# Editing a nanobody against a Lactococcus DUF2513 protein

The target was a DUF2513 domain-containing protein from Lactococcus.

Target sequence: MSDMKLNHDCVRDFLLDIEENQKLGYAYGSEDIGRHLLQYTDEEIIYSIQQLSQANLINATAIYSMDLIGSYVISGITWDGNKFLDGVRDQDKWSKIKDVTKSGSMFALKATVTAMISHSF

Starting nanobody, numbered sequentially rather than by an antibody scheme: QLQLVESGGGLVQAGGSLRLSCTASGSTYSMGWFRQGPGKEREFVASISRNGGTTYYVDSVKGRFTISRDNAKNTLYLQMNSLKSEDTAVYYCAAVSYSGSRREYHWGKGTRVTVSS

Here is the predicted structure of the unmutated complex.
Amino acid sequence: MSDMKLNHDCVRDFLLDIEENQKLGYAYGSEDIGRHLLQYTDEEIIYSIQQLSQANLINATAIYSMDLIGSYVISGITWDGNKFLDGVRDQDKWSKIKDVTKSGSMFALKATVTAMISHSF
Amino acid sequence: QLQLVESGGGLVQAGGSLRLSCTASGSTYSMGWFRQGPGKEREFVASISRNGGTTYYVDSVKGRFTISRDNAKNTLYLQMNSLKSEDTAVYYCAAVSYSGSRREYHWGKGTRVTVSS
């Protein structure tokens, strides 16, 4: 199997989708997101969830099917996740963030956004 | 069973405009357009949320194409302006559903758009 690569646009659009569509107190599934984000594959969506959860930007619980992760339930965006989202919301800033982020890792993306938020005043 | 029927394709000169329509047999969540050019893989073009409030576009069509929907008619539209030869493709209406954890695209039969120079 090839290594998965993070789709940065999928990460951003995923967070925007949660913000727009999740109702407080209601479960929000990776299937709901998949029905909304037609442009991304299931693999891109699932990988984005995994990376966002590991980076503590969302709270997500895996649902297993036949010993493999079949889907996720998203309980929400974390406090750090909302700060991240505010940093990437503007399309012009997002384009710059993607240009200066040299690694495809979620760690590099998060670090870039954090640095840009700290220097934007 | 969700059925999607496209119309509005045809032959158009470069720089021209065309409007595609897609009628769904019932209500859907987000809907979108994909296209497949000669010898190419099917690619995403545009999508729109159920309520019409959120849209997405592939970069190559931003500013030229506009997606919209009329939920009273279960109809999705794609207004294509400033057409280029690279827009030549079969355009497919799409929606996504899930059976358990399995993501399934629902496709129309497609409508052909040919852009001549």

All structures, and all gains or losses in binding, were computed rather than measured.

## Around the target's E31 and R35

Step 1 changed the binder's S to E at position 97 and Y to H at position 98. The pair ranked lower than the start, which remained the working design. Y98 had rested against the target's E31, G34 and R35 and hydrogen-bonded to its D42, while S97 only grazed R35. The variant could not be placed reliably, so neither edit could be singled out.

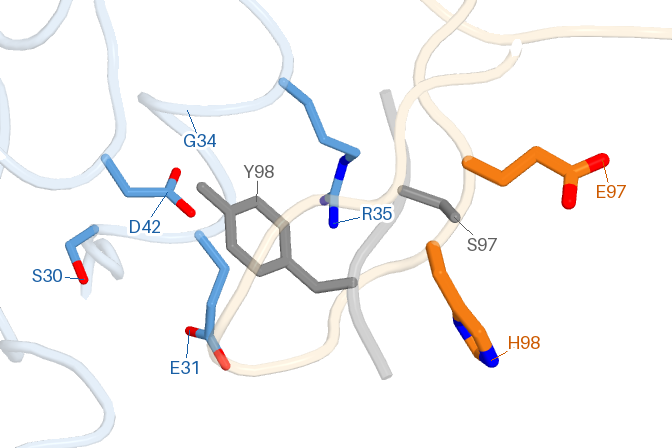
Y to H at position 98 and S to E at position 97 near target E31, R35 and D42, with old side chains gray, new ones orange and target residues blue. These views use one predicted model apiece and draw its polar contacts as dashes; the text goes by what most predictions agree on, which may be fewer bonds.

Step 2, Y to D at position 29, improved predicted binding and was carried forward. The tyrosine had simply lain against target R35. Aspartate kept that contact and added a salt bridge, so charge pairing was the likely benefit. Nearby, binder S30 shifted from target H36 to R35, and binder S30 and S47 gained hydrogen bonds to the target backbone. Binder V96 lost its contact with R35, and Y98 its bond to D42.

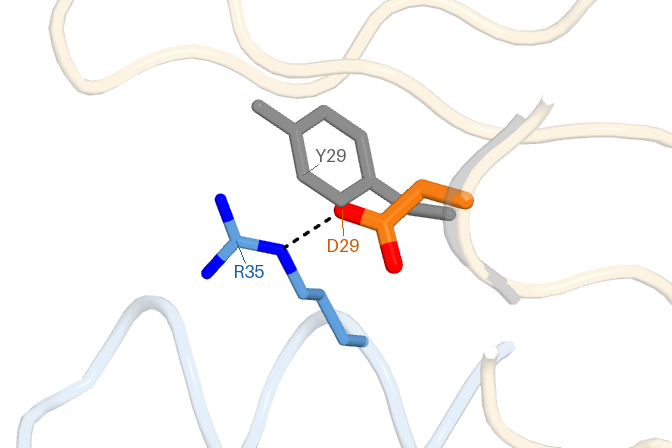
Y to D at position 29 beside target R35, with the old binder laid onto the new pose.

Step 3, Y to D at position 98, ranked far lower than the working design. The ring had contacted target E31 and R35, with a hydrogen bond to the E31 backbone, and no dependable pose emerged without it. Aspartate probably gave up useful surface while bringing a negative charge near the target's acidic E31 and D42.

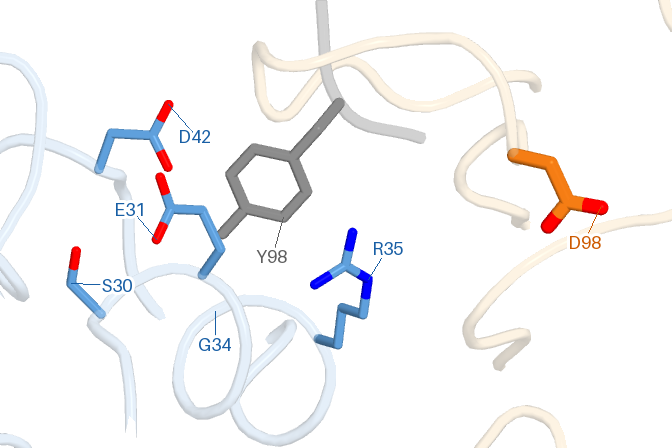
Y to D at position 98, laid onto the earlier pose near target E31, R35 and D42.

Step 4 tried Y to L at position 98, which was computed to be unfavorable. Leucine only brushed target R35 and made neither of tyrosine's contacts with E31. New contacts from binder S101 and R102 to target G70 and L68 did not compensate. Hydrophobicity alone seemed insufficient here, and tyrosine's reach and flat ring probably mattered.

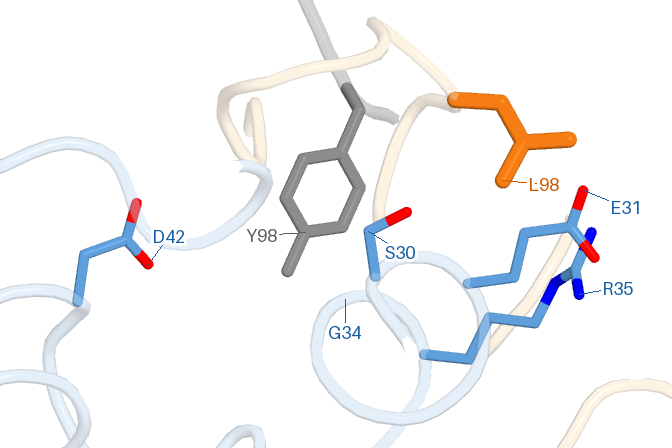
Y to L at position 98 among target E31, G34, R35 and D42.

## The target's L37 to D42 stretch and the G70 region

Step 5 combined S to E at position 30 with R to L at position 103, and predicted binding was reduced. R103 had hydrogen-bonded to the backbone of target G34, L37 and Y40 and formed a salt bridge with D42, while binder S30 had bonded to the R35 backbone. The variant docked differently, with E30 at target S105 and F107, and L103 against target Q54. Leucine's side chain cannot donate hydrogen bonds, which may explain the move, although E30 could have contributed.

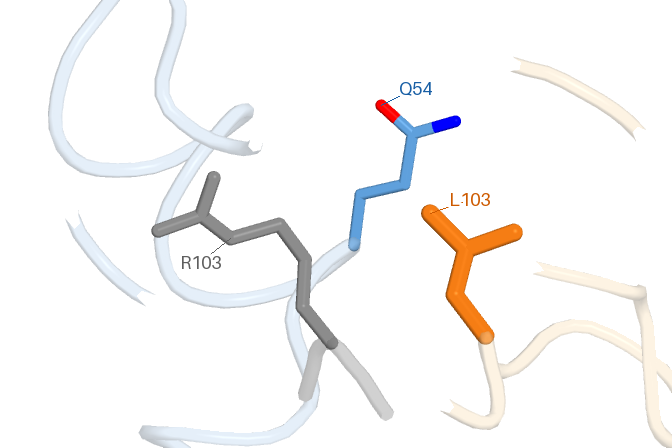
R to L at position 103 beside target Q54, with the old binder laid onto the new pose.

Step 6 made S to L at position 101 and Y to F at position 105. The result was expected to be a stronger binder and became the working design. Where serine had only skimmed the surface, L101 settled against target L68 and G70 and made a backbone-to-backbone hydrogen bond with G70. F105 stayed against target L38 but lacked tyrosine's bond to that residue's backbone. Binder Y98 also shifted, gaining contacts with target I33 and I69. Better nonpolar packing was a plausible reason, but the two edits' shares were unresolved.

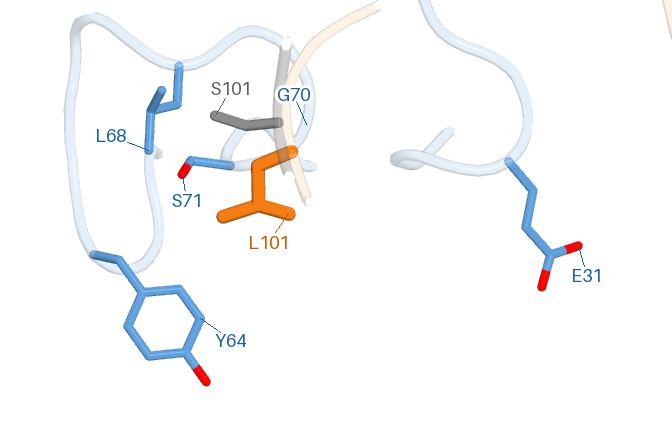
S to L at position 101 near target Y64, L68 and G70.

Step 7, R to P at position 103, left the nanobody far less likely to bind, by the model. Arginine had tied together the backbone of target G34, L37 and Y40, paired with D42 and touched I69. The proline variant had no trustworthy pose. Proline offers neither a charge nor a hydrogen-bond donor, and its ring may also have distorted the binder's loop.

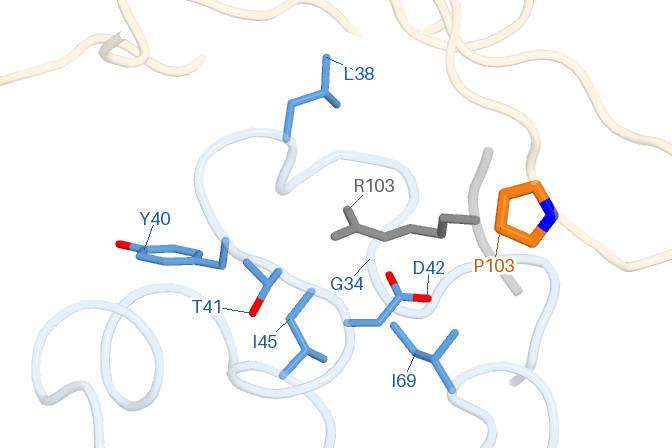
R to P at position 103, laid onto the earlier pose near target G34, Y40, D42 and I69.

Step 8 paired D to Y at position 29 with R to V at position 102, and ranked far lower. Y29 still touched target R35, but the salt bridge was gone. R102 had leaned on target L68, which the shorter valine hardly reached, and binder T54 lost its contacts with target N21 and H36. The missing charge pair fitted the lesson of step 2, though valine may have added to the cost.

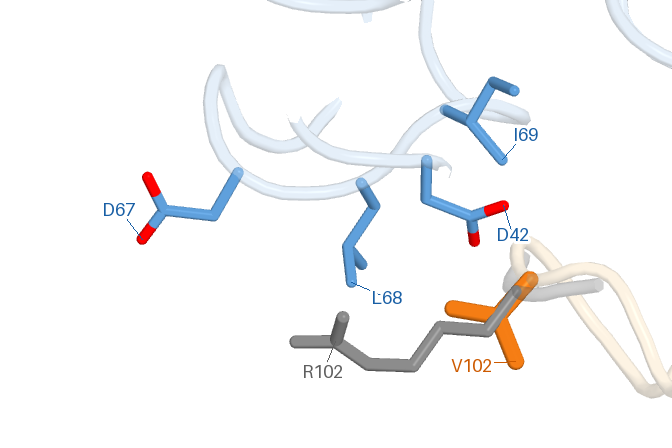
R to V at position 102 near target D42, L68 and I69.

Step 9 made D to Y at position 29 again, now with L to S at position 101. Predicted binding was greatly reduced. The salt bridge to target R35 disappeared once more. S101 still touched target G70 but lost the backbone bond to it and the contact with L68, and binder Y98 let go of target I33 and I69. Either reversal could have contributed.

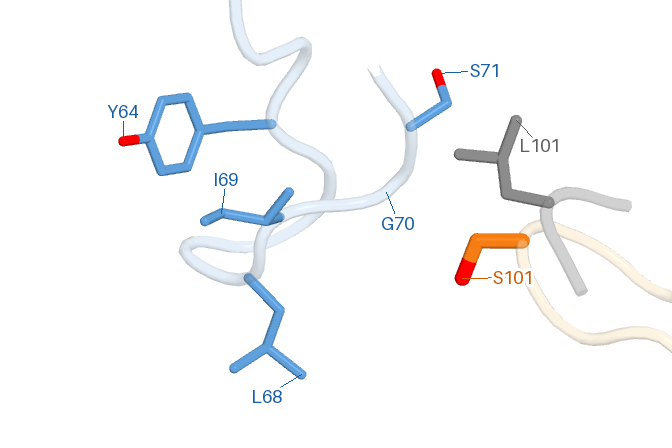
L to S at position 101 near target L68, I69 and G70.

Step 10 brought S to Y at position 47, L to G at position 101 and F to V at position 105. The set was computed to be strongly unfavorable, and its placement was uncertain. S47 had bonded to the backbone of target H36 and, like F105, touched L38, while L101 had covered target L68 and G70. Tyrosine may have crowded the space at 47, or valine fallen short of L38, but no single cause could be assigned.

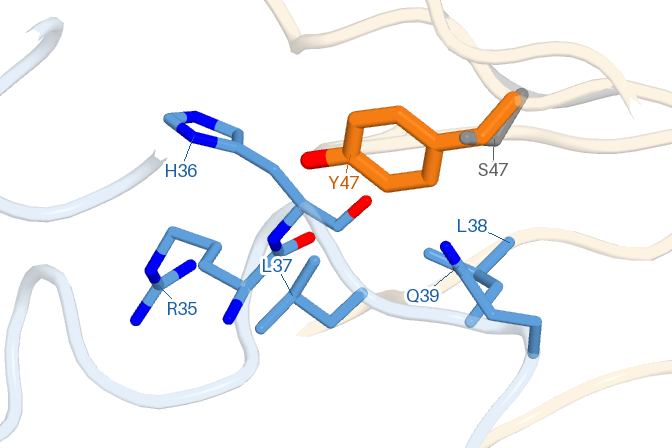
S to Y at position 47, laid onto the earlier pose near target H36, L37 and L38.

## The target's E20, H36 and their surroundings

Step 11 introduced G to R at position 53, V to A at position 96 and S to T at position 97. It ranked higher, and all three edits were kept. R53 formed a salt bridge with target E20, which glycine had scarcely touched. A96 gave up most of valine's contact with target L38, and T97 only grazed R35. Binder D29 gained a hydrogen bond to target H36, and binder S30 traded its bond to the R35 backbone for contact with H36. The new charge pair was the most visible explanation, but it was never tested alone.

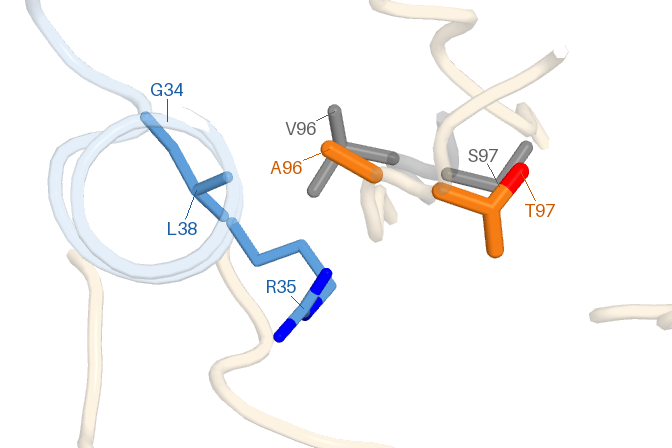
V to A at position 96 and S to T at position 97 near target G34, R35 and L38.

Step 12 made D to K at position 29, R to K at position 53 and T to G at position 97. This variant was expected to be a weaker binder. K29 found a salt bridge with target E31 and still touched R35, but lost aspartate's salt bridge to R35 and its bond to H36. K53 hardly reached target E20, and position 97 remained marginal. Keeping a positive charge at 53 did not preserve the pairing, perhaps because lysine is shorter than arginine and lacks its broad tip.

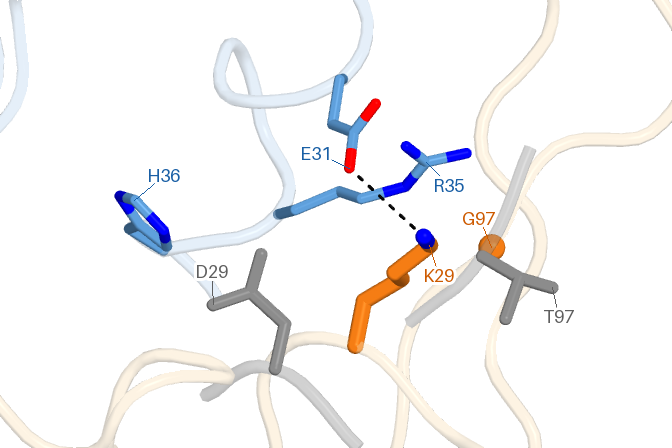
D to K at position 29 and T to G at position 97 near target E31, R35 and H36.

Step 13 combined S to W at position 30, A to Y at position 96 and R to K at position 103, and ranked far lower. No reliable complex was predicted. Binder S30 had sat against target H36 and A96 close to G34, R35 and L38, where large rings may not have fitted. Lysine kept the charge at 103 but probably could not reproduce arginine's spread of hydrogen bonds.

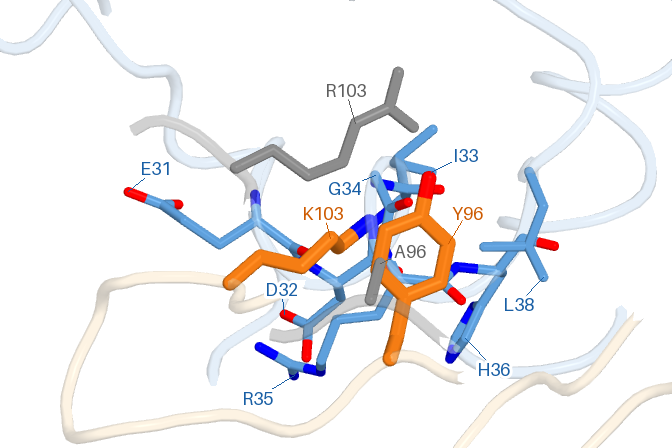
R to K at position 103 and A to Y at position 96, laid onto the earlier pose near target G34, R35 and L38.

Step 14 tried S to T at position 30 and Y to H at position 56. Predicted binding was essentially unchanged, and the working design stayed as it was. T30 kept the contact with target H36 and added L38. H56 retained target Q39 but lost D13 and L37. Either both edits were tolerated, or a gain at one offset a loss at the other.

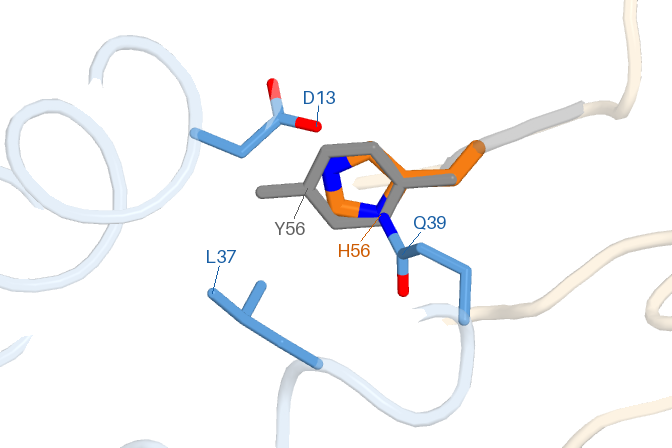
Y to H at position 56 near target D13, L37 and Q39.

Step 15 made S to K at position 30, R to S at position 53 and F to I at position 105. By the model, the variant was much less likely to bind, and its pose was unresolved. The original residues had contacted target H36, E20 and L38, respectively. Serine could not supply the salt bridge, isoleucine may have fitted L38 less well, and lysine may have been repelled by target R35.

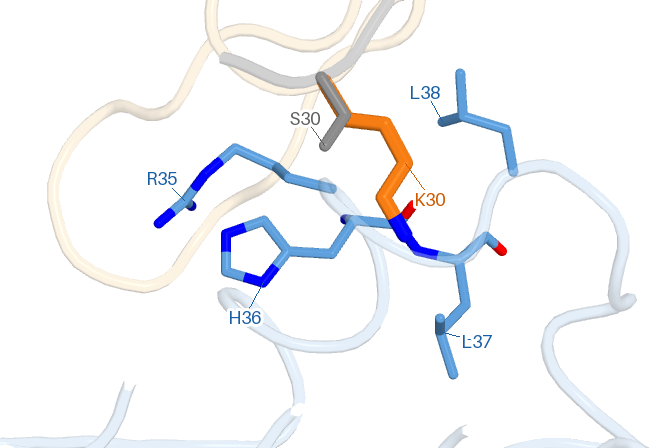
S to K at position 30, laid onto the earlier pose near target R35 and H36.

Step 16 changed N to Y at position 51 and R to Y at position 103, a pair computed to be highly unfavorable. N51 had only brushed target E20, whereas R103 had held the target backbone and D42. With no credible pose, the cause was uncertain, but losing arginine was the likelier one, given the other edits at 103.

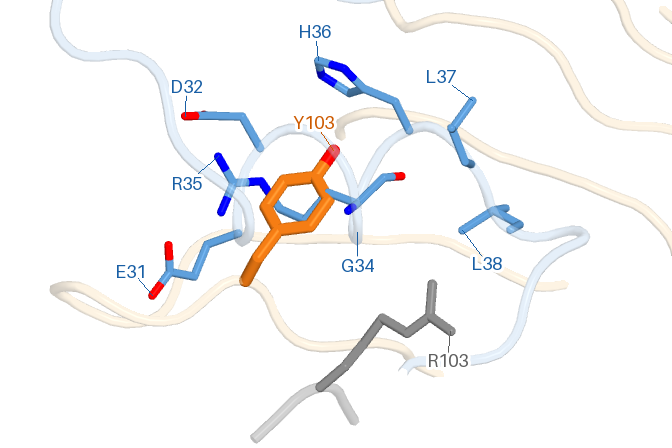
R to Y at position 103, laid onto the earlier pose near target G34, L37 and L38.

## Beside the target's L38 and G70

Step 17 made M to I at position 31 and L to G at position 101. Predicted binding improved, and both edits were kept. Binder residue 31 touched target L38 only lightly, before and after. L101, which by then lay against target G70 alone, became a glycine that merely skimmed target E31 and G70. These contacts did not explain the gain, but leucine was evidently dispensable in this setting.

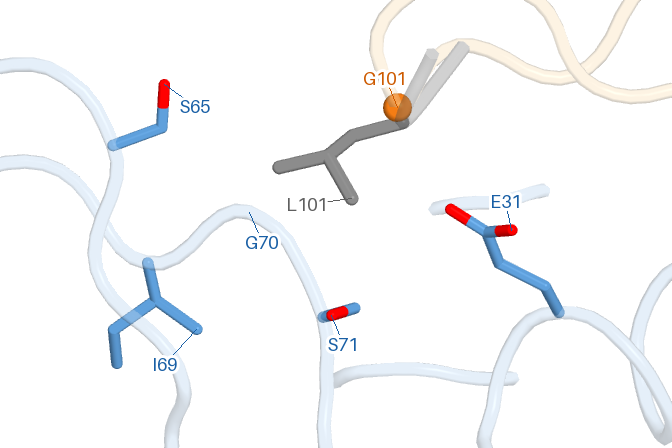
L to G at position 101 near target E31, I69 and G70.

## The interface as a whole

The design from step 17 was the best overall. It ranked far higher than the start, and its interface was predicted with confidence.

Final sequence: QLQLVESGGGLVQAGGSLRLSCTASGSTDSIGWFRQGPGKEREFVASISRNGRTTYYVDSVKGRFTISRDNAKNTLYLQMNSLKSEDTAVYYCAAATYSGGRREFHWGKGTRVTVSS

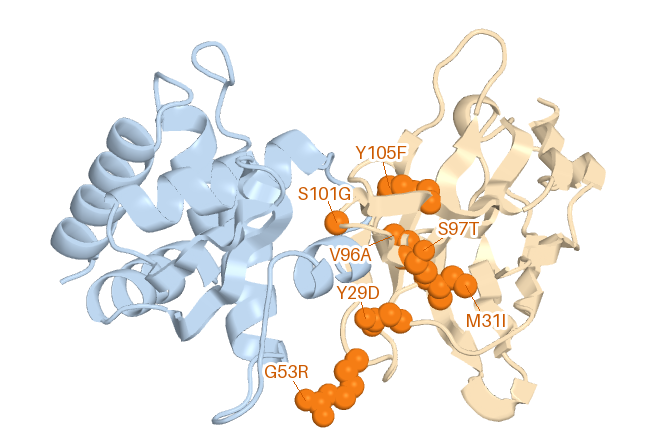
The whole final complex, with the target pale blue, the binder pale orange and side chains that differ from the start as orange spheres.

The predictions favored a binder that engaged the target from E31 to D42 with complementary charges. Arginine at binder position 103 paired with D42 and bonded to the backbone of G34, L37 and Y40. Every variant without it ranked lower, although only proline was tested alone. Aspartate at 29 suited target R35 and H36, and tyrosine at 98 covered target E31, G34 and R35. Arginine at 53 added a pairing with target E20, supported only by combined edits.

Around these, the favored design used aromatic side chains: binder F34, F44 and F105 lay against target L38, and Y56 against target D13, L37 and Q39. Histidine at 56 was tolerated together with threonine at 30. Position 101 had no clear requirement, since leucine and glycine each appeared in an improvement.

The predictions argued against replacing the binder's R103 or D29, or putting a smaller or acidic side chain at 98. More tentatively, because those edits came in groups, they disfavored bulky residues at 30, 47 and 96 and the loss of the aromatic ring at 105.